User: The target is a Roadblock/LAMTOR2 domain-containing protein.

Target sequence: MDYDALAAELRKLRENVSGVTDTVIAATDGIPILTDVAKRVEPAHISALAAADLGIARQAAEVIGLGKLSQTVVFGSAGYMAVYAIGGMSLMVVLGDEGLNLGRLIYETRPVIERVNSILAS

Starting nanobody, numbered sequentially: QVQLVESGGGLVQPGGSLRLSCAASGFTFSKALMSWVRQAPGEGFEWVSSIYGSGSTFDGDSAKGRFTTSRDDAKNTLYLQMSNLQPEDTGVYYCATLSSSSSGGLSRSWGQGTQVTVSS

A model of the two together, with the target as the first chain:
């Protein structure tokens, strides 16, 4: 696993998408793999919350018949938490402030998710 | 077959120190992401720290300033040096690895754990 390549992808996403504040890659069991976060952010806490959120969203997608879950987004009054499924056992969390353009984020994360999945599999 | 065996747990007084070890075999240890994870009685798992093949560490908030994670690739051994232990640190400490499978997915293997009890 090329951890420098993963770190570069997270930094690049933050640089390319205005409003992204923190990014975490984790396993779906809630254990963090890599982060690009401010010092005050707790990777363990974010990873566990994101894993639970993704699990609930996957169940909802299955029960309602929405197909394979790709992402879920929590909208808050002060920002956003987007959680992306990566393969069967991984996820990426993107935290954003009020200025985050969610449409731009969705567009920019597509190739990032593919590259991250490839790096994690190597 | 991957094997992870933790040791070094025990009973200590608050403020005390312990050094945990994890003997590893069945995979290329020097390239693996290794992690410490703990579980207090009746609670979920809490990630403590990770160390990359490069030797760079990545610590959870519970570990910062008190715990040091290291690896000895010649001995295939992961270490956790714990200091200033408090009753809240009581739990079973697990060694875990994360590696790619040949099918291109991630897999995780766990040790059986070693008990750490901090009590006066």
């Amino acid at each position: 696993m090329d951890y420098d390549a993963l770190a570069a992808e997270l930094r690049k996403l933050r640089e390319n998408v205005s409003g992204v504040t923190d990014t975490v890659i984790a396993a779906t069991d809630g254990i963090p793999i890599l982060t690009d976060v401010a010092k005050r952010v707790e990777p363990a806490h974010i990873s566990a919350l994101a894993a639970a959120d993704l699990g609930i969203a996957r169940q909802a997608a299955e029960v309602i018949g929405l197909g394979k879950l790709s992402q879920t987004v929590v909208f808050g009054s002060a920002g956003y938490m987007a959680v992306y499924a990566i393969g069967g056992m991984s996820l990426m969390v993107v935290l954003g402030d009020e200025g985050l353009n969610l449409g731009r984020l969705i567009y920019e994360t597509r190739p990032v998710i593919e590259r991250v999945n490839s790096i994690l599999a190597s | 077959q991957v094997q992870l065996v933790e040791s070094g747990g025990g009973l200590v007084q608050p403020g005390g120190s312990l050094r945990l070890s994890c003997a590893a075999s069945g995979f290329t240890f020097s390239k693996a992401l290794m992690s410490w994870v703990r579980q207090a009685p009746g609670e979920g798992f809490e990630w403590v720290s990770s160390i990359y093949g490069s030797g760079s560490t990545f610590d959870g908030d519970s570990a910062k300033g008190r715990f040091t994670t290291s690896r000895d690739d010649a001995k295939n051994t992961l270490y956790l040096q714990m200091s200033n232990l408090q009753p809240e640190d009581t739990g079973v400490y697990y060694c875990a690895t994360l590696s790619s499978s040949s099918s291109g997915g991630l897999s995780r293997s766990w040790g059986q754990g070693t008990q750490v009890t901090v009590s006066s």

Nothing here has been made or tested; structures and binding effects alike are predictions.

Where does S100I in the binder's CDR3 land relative to the starting design?

Reply: Far below it in predicted binding. S100 hydrogen-bonds to the backbone of the target's last few residues, at L120 and S122. Isoleucine has no hydroxyl for that, and its branched side chain may fit poorly. The variant has no reliable pose.

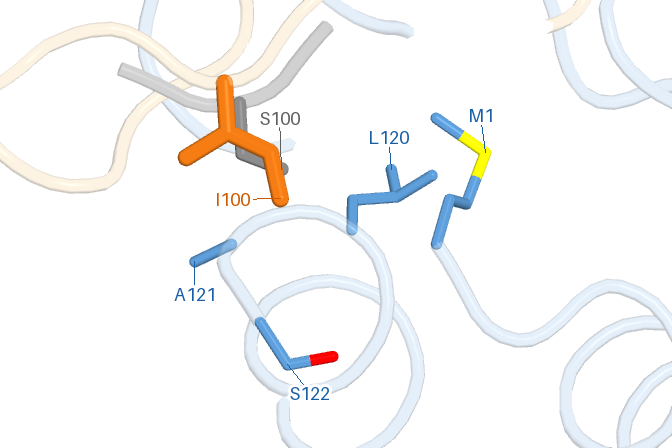
S100I near target M1, L120, A121 and S122, with the old side chain gray, the new one orange and target residues blue. The close-ups each come from a single predicted structure, whose polar contacts are dashed; the discussion ignores those that don't recur across predictions.

User: Does L98Y, also in CDR3, lose or gain affinity?

Reply: It loses predicted affinity. L98 rests against I33, on a target strand, and with tyrosine the binding position becomes uncertain. A larger ring with a polar tip probably suits this nonpolar spot less well.

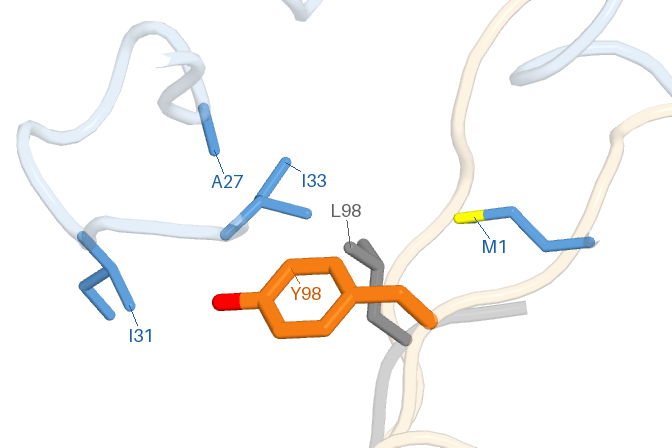
L98Y near target M1, A27, I31 and I33.

User: Is R108N in CDR3 likely to strengthen binding?

Reply: No, it probably weakens it greatly. R108 forms a salt bridge with D29 and lies against I31, both in a target loop. Asparagine has neither the charge nor the reach, and no dependable pose emerges.

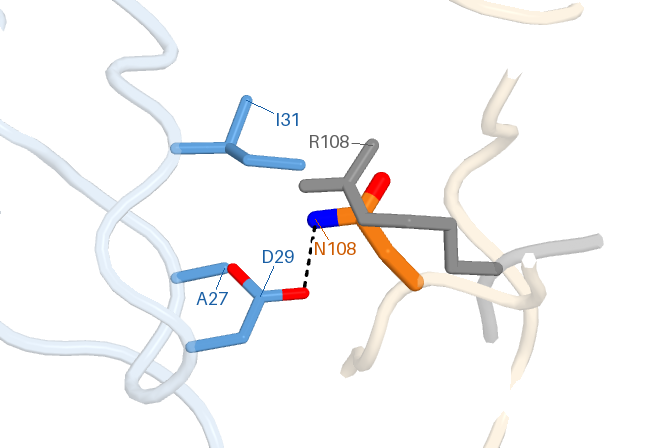
R108N near target A27, D29 and I31.

User: Is S50D in CDR2 likely to make the binder stickier?

Reply: No, likely far less sticky. S50 only grazes target P32, and the aspartate variant cannot be placed with confidence. The likely cost is burying a charge beside the nonpolar stretch from I31 to I33.

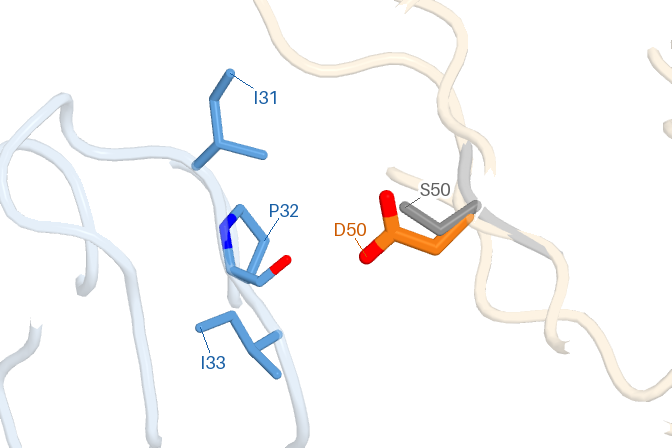
S50D laid onto the earlier design's pose, near target I31, P32 and I33.

User: Where does R108Q land relative to the running best?

Reply: Far below it in the predictions, without a settled pose. Glutamine is longer than asparagine but still neutral, so it cannot replace the salt bridge to target D29.

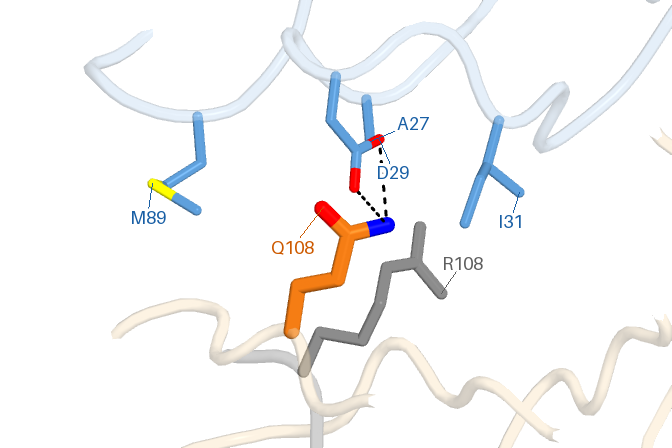
R108Q near target A27, D29, I31 and M89.

User: Does F58E in CDR2 lose or gain affinity?

Reply: It is predicted to lose a great deal. The F58 ring lies across target P32, I33, T35 and P43. Glutamate offers a charge where that largely nonpolar patch had a broad, flat partner, which may be why no clear pose remains.

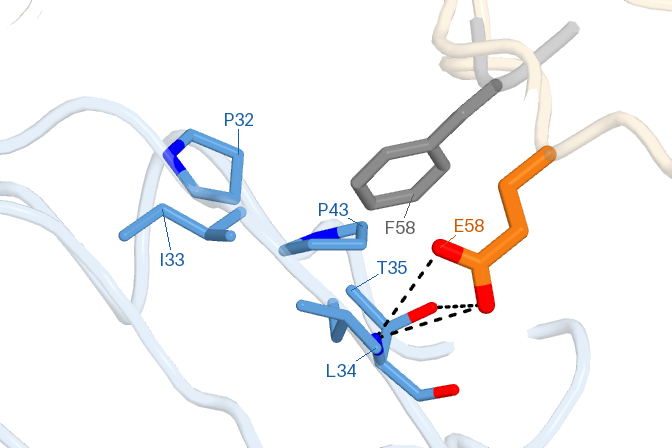
F58E near target P32, I33, L34, T35 and P43.

User: Is L106V in CDR3 likely to strengthen binding?

Reply: No, it probably weakens it. Leucine and valine both touch L120 in the target's last helix, so the contact survives. Valine is shorter, though, and presumably fills the space less snugly.

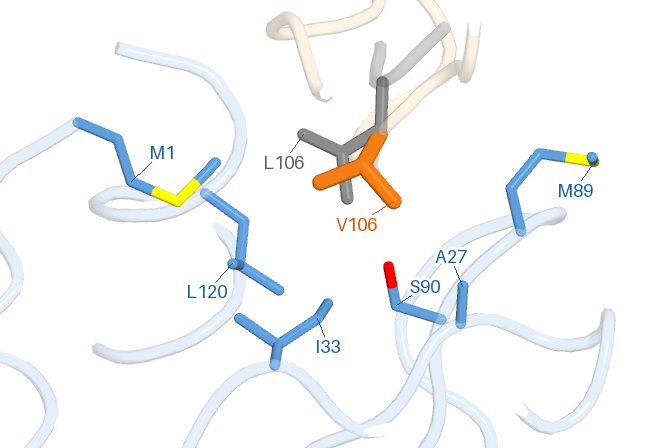
L106V near target M1, A27, I33, M89, S90 and L120.

User: Is R108E likely to make the binder stickier?

Reply: No, likely much less sticky, and the pose is unresolved. Reversing the charge would turn arginine's attraction to target D29 into repulsion.

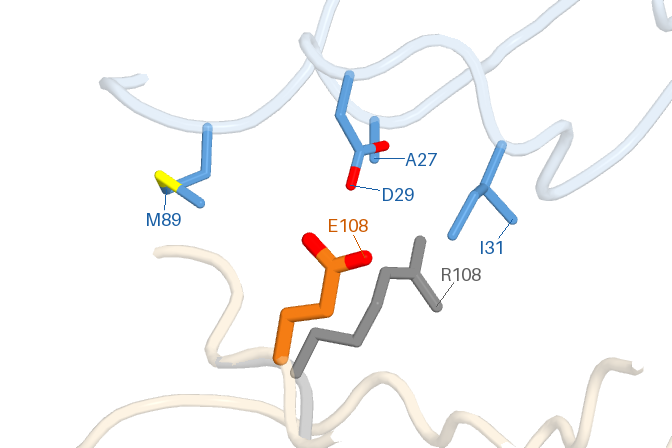
R108E near target A27, D29, I31 and M89.

User: Where does S100P land relative to the running best?

Reply: Far above it in predicted binding, so it becomes the running best. Serine's hydrogen bonds to target L120 and S122 give way to proline resting on A121. Elsewhere, binder L33 and Y52 pick up target M1, and binder S56 meets target Y3.

Both proline and isoleucine lack the hydroxyl, so its loss alone cannot explain the S100I result. Proline's compact ring may fit better and hold CDR3 in a favorable shape.

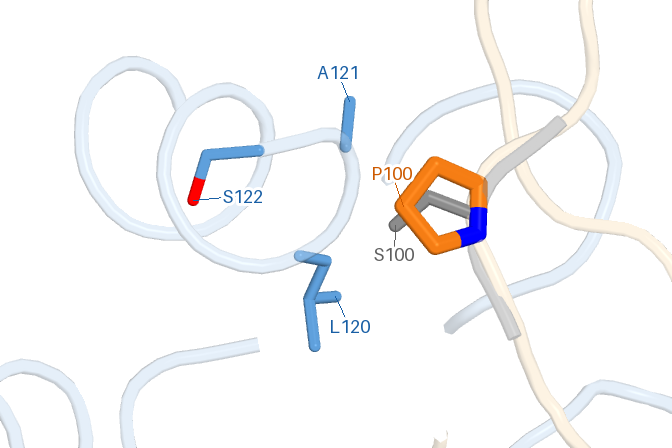
S100P near target L120, A121 and S122.

User: Does K31Y in CDR1, added to S100P, lose or gain affinity?

Reply: It loses heavily in the predictions, leaving no trustworthy pose. K31 makes a backbone-to-backbone hydrogen bond with target M1. Tyrosine could in principle make it too, so the contact does not explain the loss, though the ring might crowd the target's N-terminus.

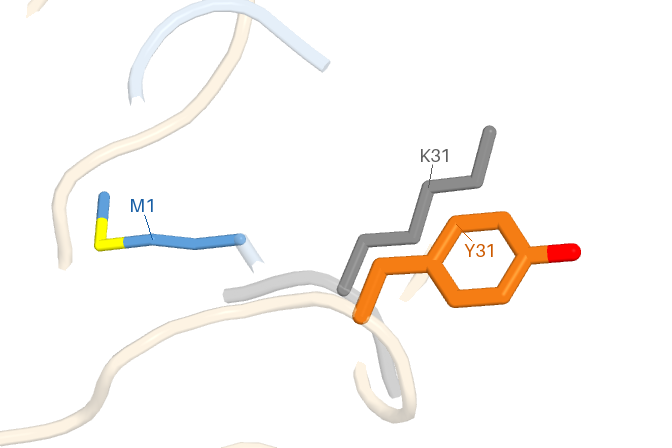
K31Y laid onto the earlier design's pose, near target M1.

User: Is S56K in CDR2 likely to strengthen binding?

Reply: Yes, likely, and it joins S100P in the running best. Both serine and lysine touch Y3 in the target's first helix. Lysine's longer chain may cover more of the ring, and its charge may suit the acidic residues nearby, although no salt bridge appears in this variant.

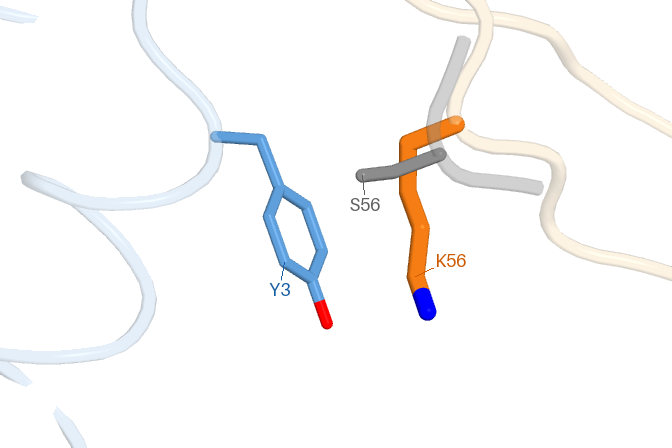
S56K near target Y3.

User: Is L106E likely to make the binder stickier?

Reply: No, likely far less sticky. Leucine's nonpolar contact with target L120 is traded for a charged group, and the model finds no convincing pose. Together with L106V, this suggests that both size and hydrophobicity matter here.

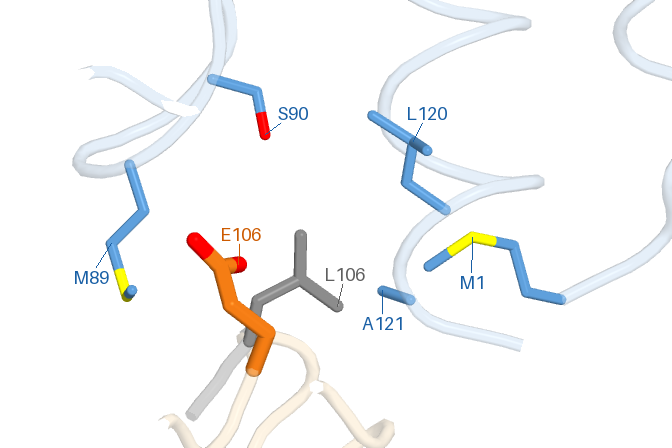
L106E laid onto the earlier design's pose, near target M1, M89, S90, L120 and A121.

User: Where does R108L land relative to the running best?

Reply: Far below it in predicted binding, with its placement in doubt. Leucine could plausibly lie against target I31, but it cannot pair with D29. All four replacements remove the positive charge, which points to the salt bridge as the feature that matters.

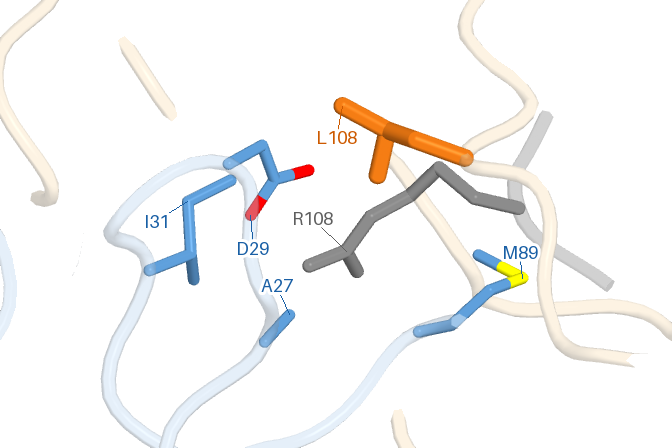
R108L laid onto the earlier design's pose, near target A27, D29, I31 and M89.

User: Does S107K in CDR3 lose or gain affinity?

Reply: Neither, by prediction, so it is not kept. Serine and lysine each just brush target M89, and binder F58 loses touch with target P43. The position seems peripheral enough to accept a long, charged side chain without benefiting from it.

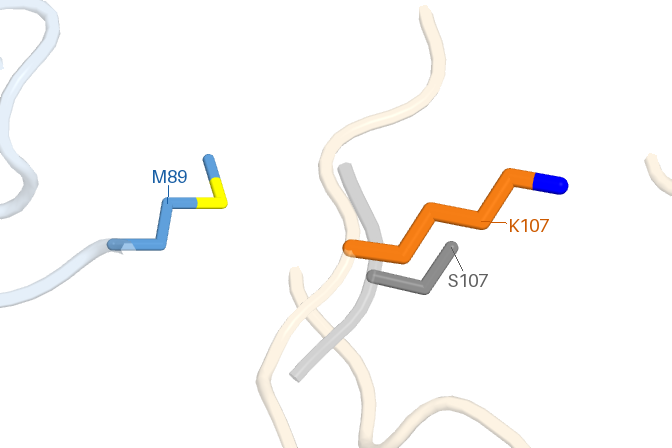
S107K near target M89.

User: Is G105Y in CDR3 likely to strengthen binding?

Reply: No, it is probably neutral, and the running best stands. Glycine skims target A121, whereas tyrosine finds no lasting partner on the target. The neighboring L106 gains a contact with target M89, but to no net effect.

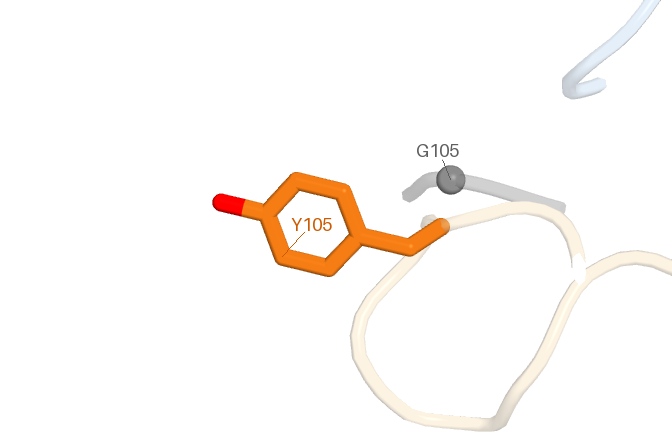
G105Y, with no target residue close enough to be drawn.

User: Is S99Y in CDR3 likely to make the binder stickier?

Reply: Yes, likely stickier, and it enters the running best alongside S56K/S100P. Neither serine nor tyrosine has a consistent contact with the target. Binder L106 now reaches target M89, but that also happens with the neutral G105Y, so the contacts leave the gain unexplained. Tyrosine may help by supporting the shape of CDR3.

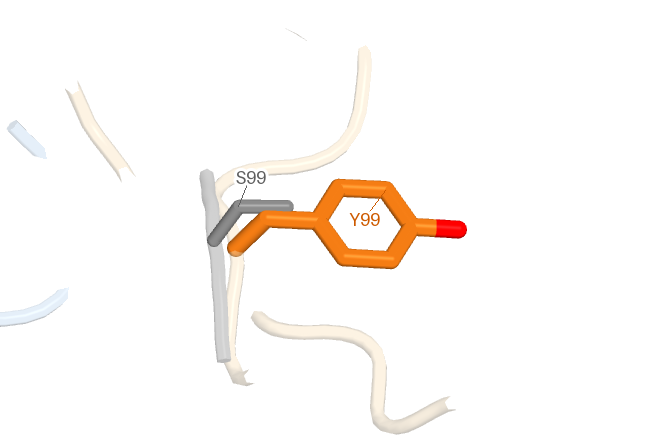
S99Y, with no target residue close enough to be drawn.

User: Where does Y52F in CDR2 land relative to the running best?

Reply: On par in the predictions, so tyrosine stays. Y52 touches target M1 and Y3 and hydrogen-bonds to the backbone of I33. Phenylalanine gives up that bond, keeps M1 and Y3, and adds nonpolar contacts with L6, I33 and L34. Meanwhile binder K56 forms a salt bridge with target D4, and binder F58 loses target P32. The gains and losses appear to cancel.

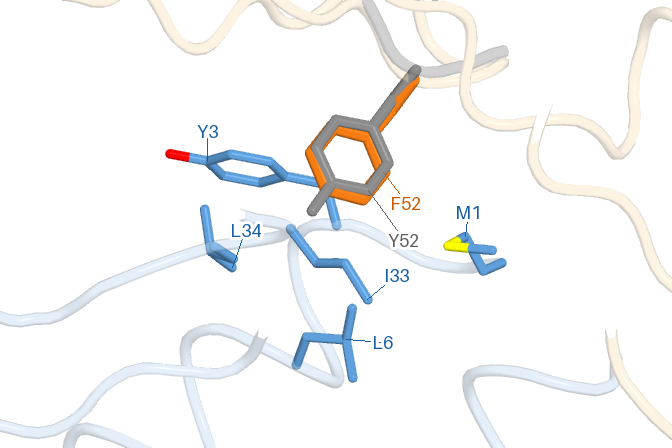
Y52F near target M1, Y3, L6, I33 and L34.

User: Which design is best overall?

Reply: S56K/S99Y/S100P, which is predicted to bind far better than the start and has a confidently modelled interface.

Final sequence: QVQLVESGGGLVQPGGSLRLSCAASGFTFSKALMSWVRQAPGEGFEWVSSIYGSGKTFDGDSAKGRFTTSRDDAKNTLYLQMSNLQPEDTGVYYCATLYPSSSGGLSRSWGQGTQVTVSS

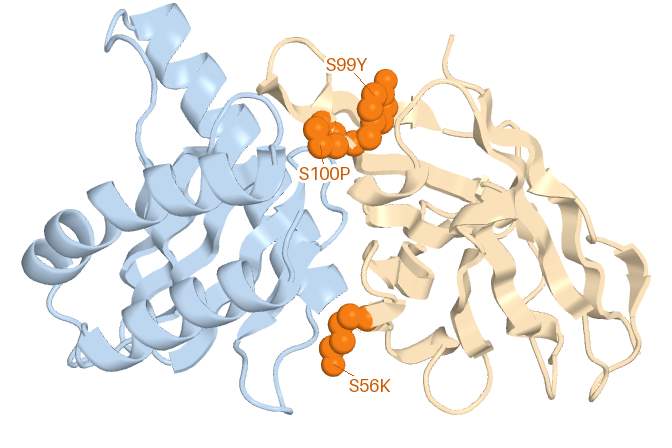
The whole final complex, with the target pale blue, the binder pale orange and side chains that differ from the start as orange spheres.

User: What does this target want from a binder?

Reply: The predictions favor nonpolar cover over target I31, P32 and I33, with a positive charge beside it for D29. Binder R108 supplies that charge, while F58, L98 and L33 supply the cover together with framework V37, W47 and W110. L33 and the framework residues are never varied, so their importance is inferred from contacts alone.

At the target's C-terminal end, the predictions favor leucine at binder position 106 against L120 and M89, and proline at 100 against A121. At its N-terminal end, around M1 and Y3, they favor lysine at 31 and 56 and accept either tyrosine or phenylalanine at 52. Tyrosine at 99 seems to help indirectly, while the substitutions tried at 105 and 107 make little difference.

The predictions argue against removing the charge at binder position 108, placing acidic side chains at 50, 58 or 106, and shortening L106. They also disfavor extra bulk in the form of tyrosine at 31 or 98, or isoleucine at 100.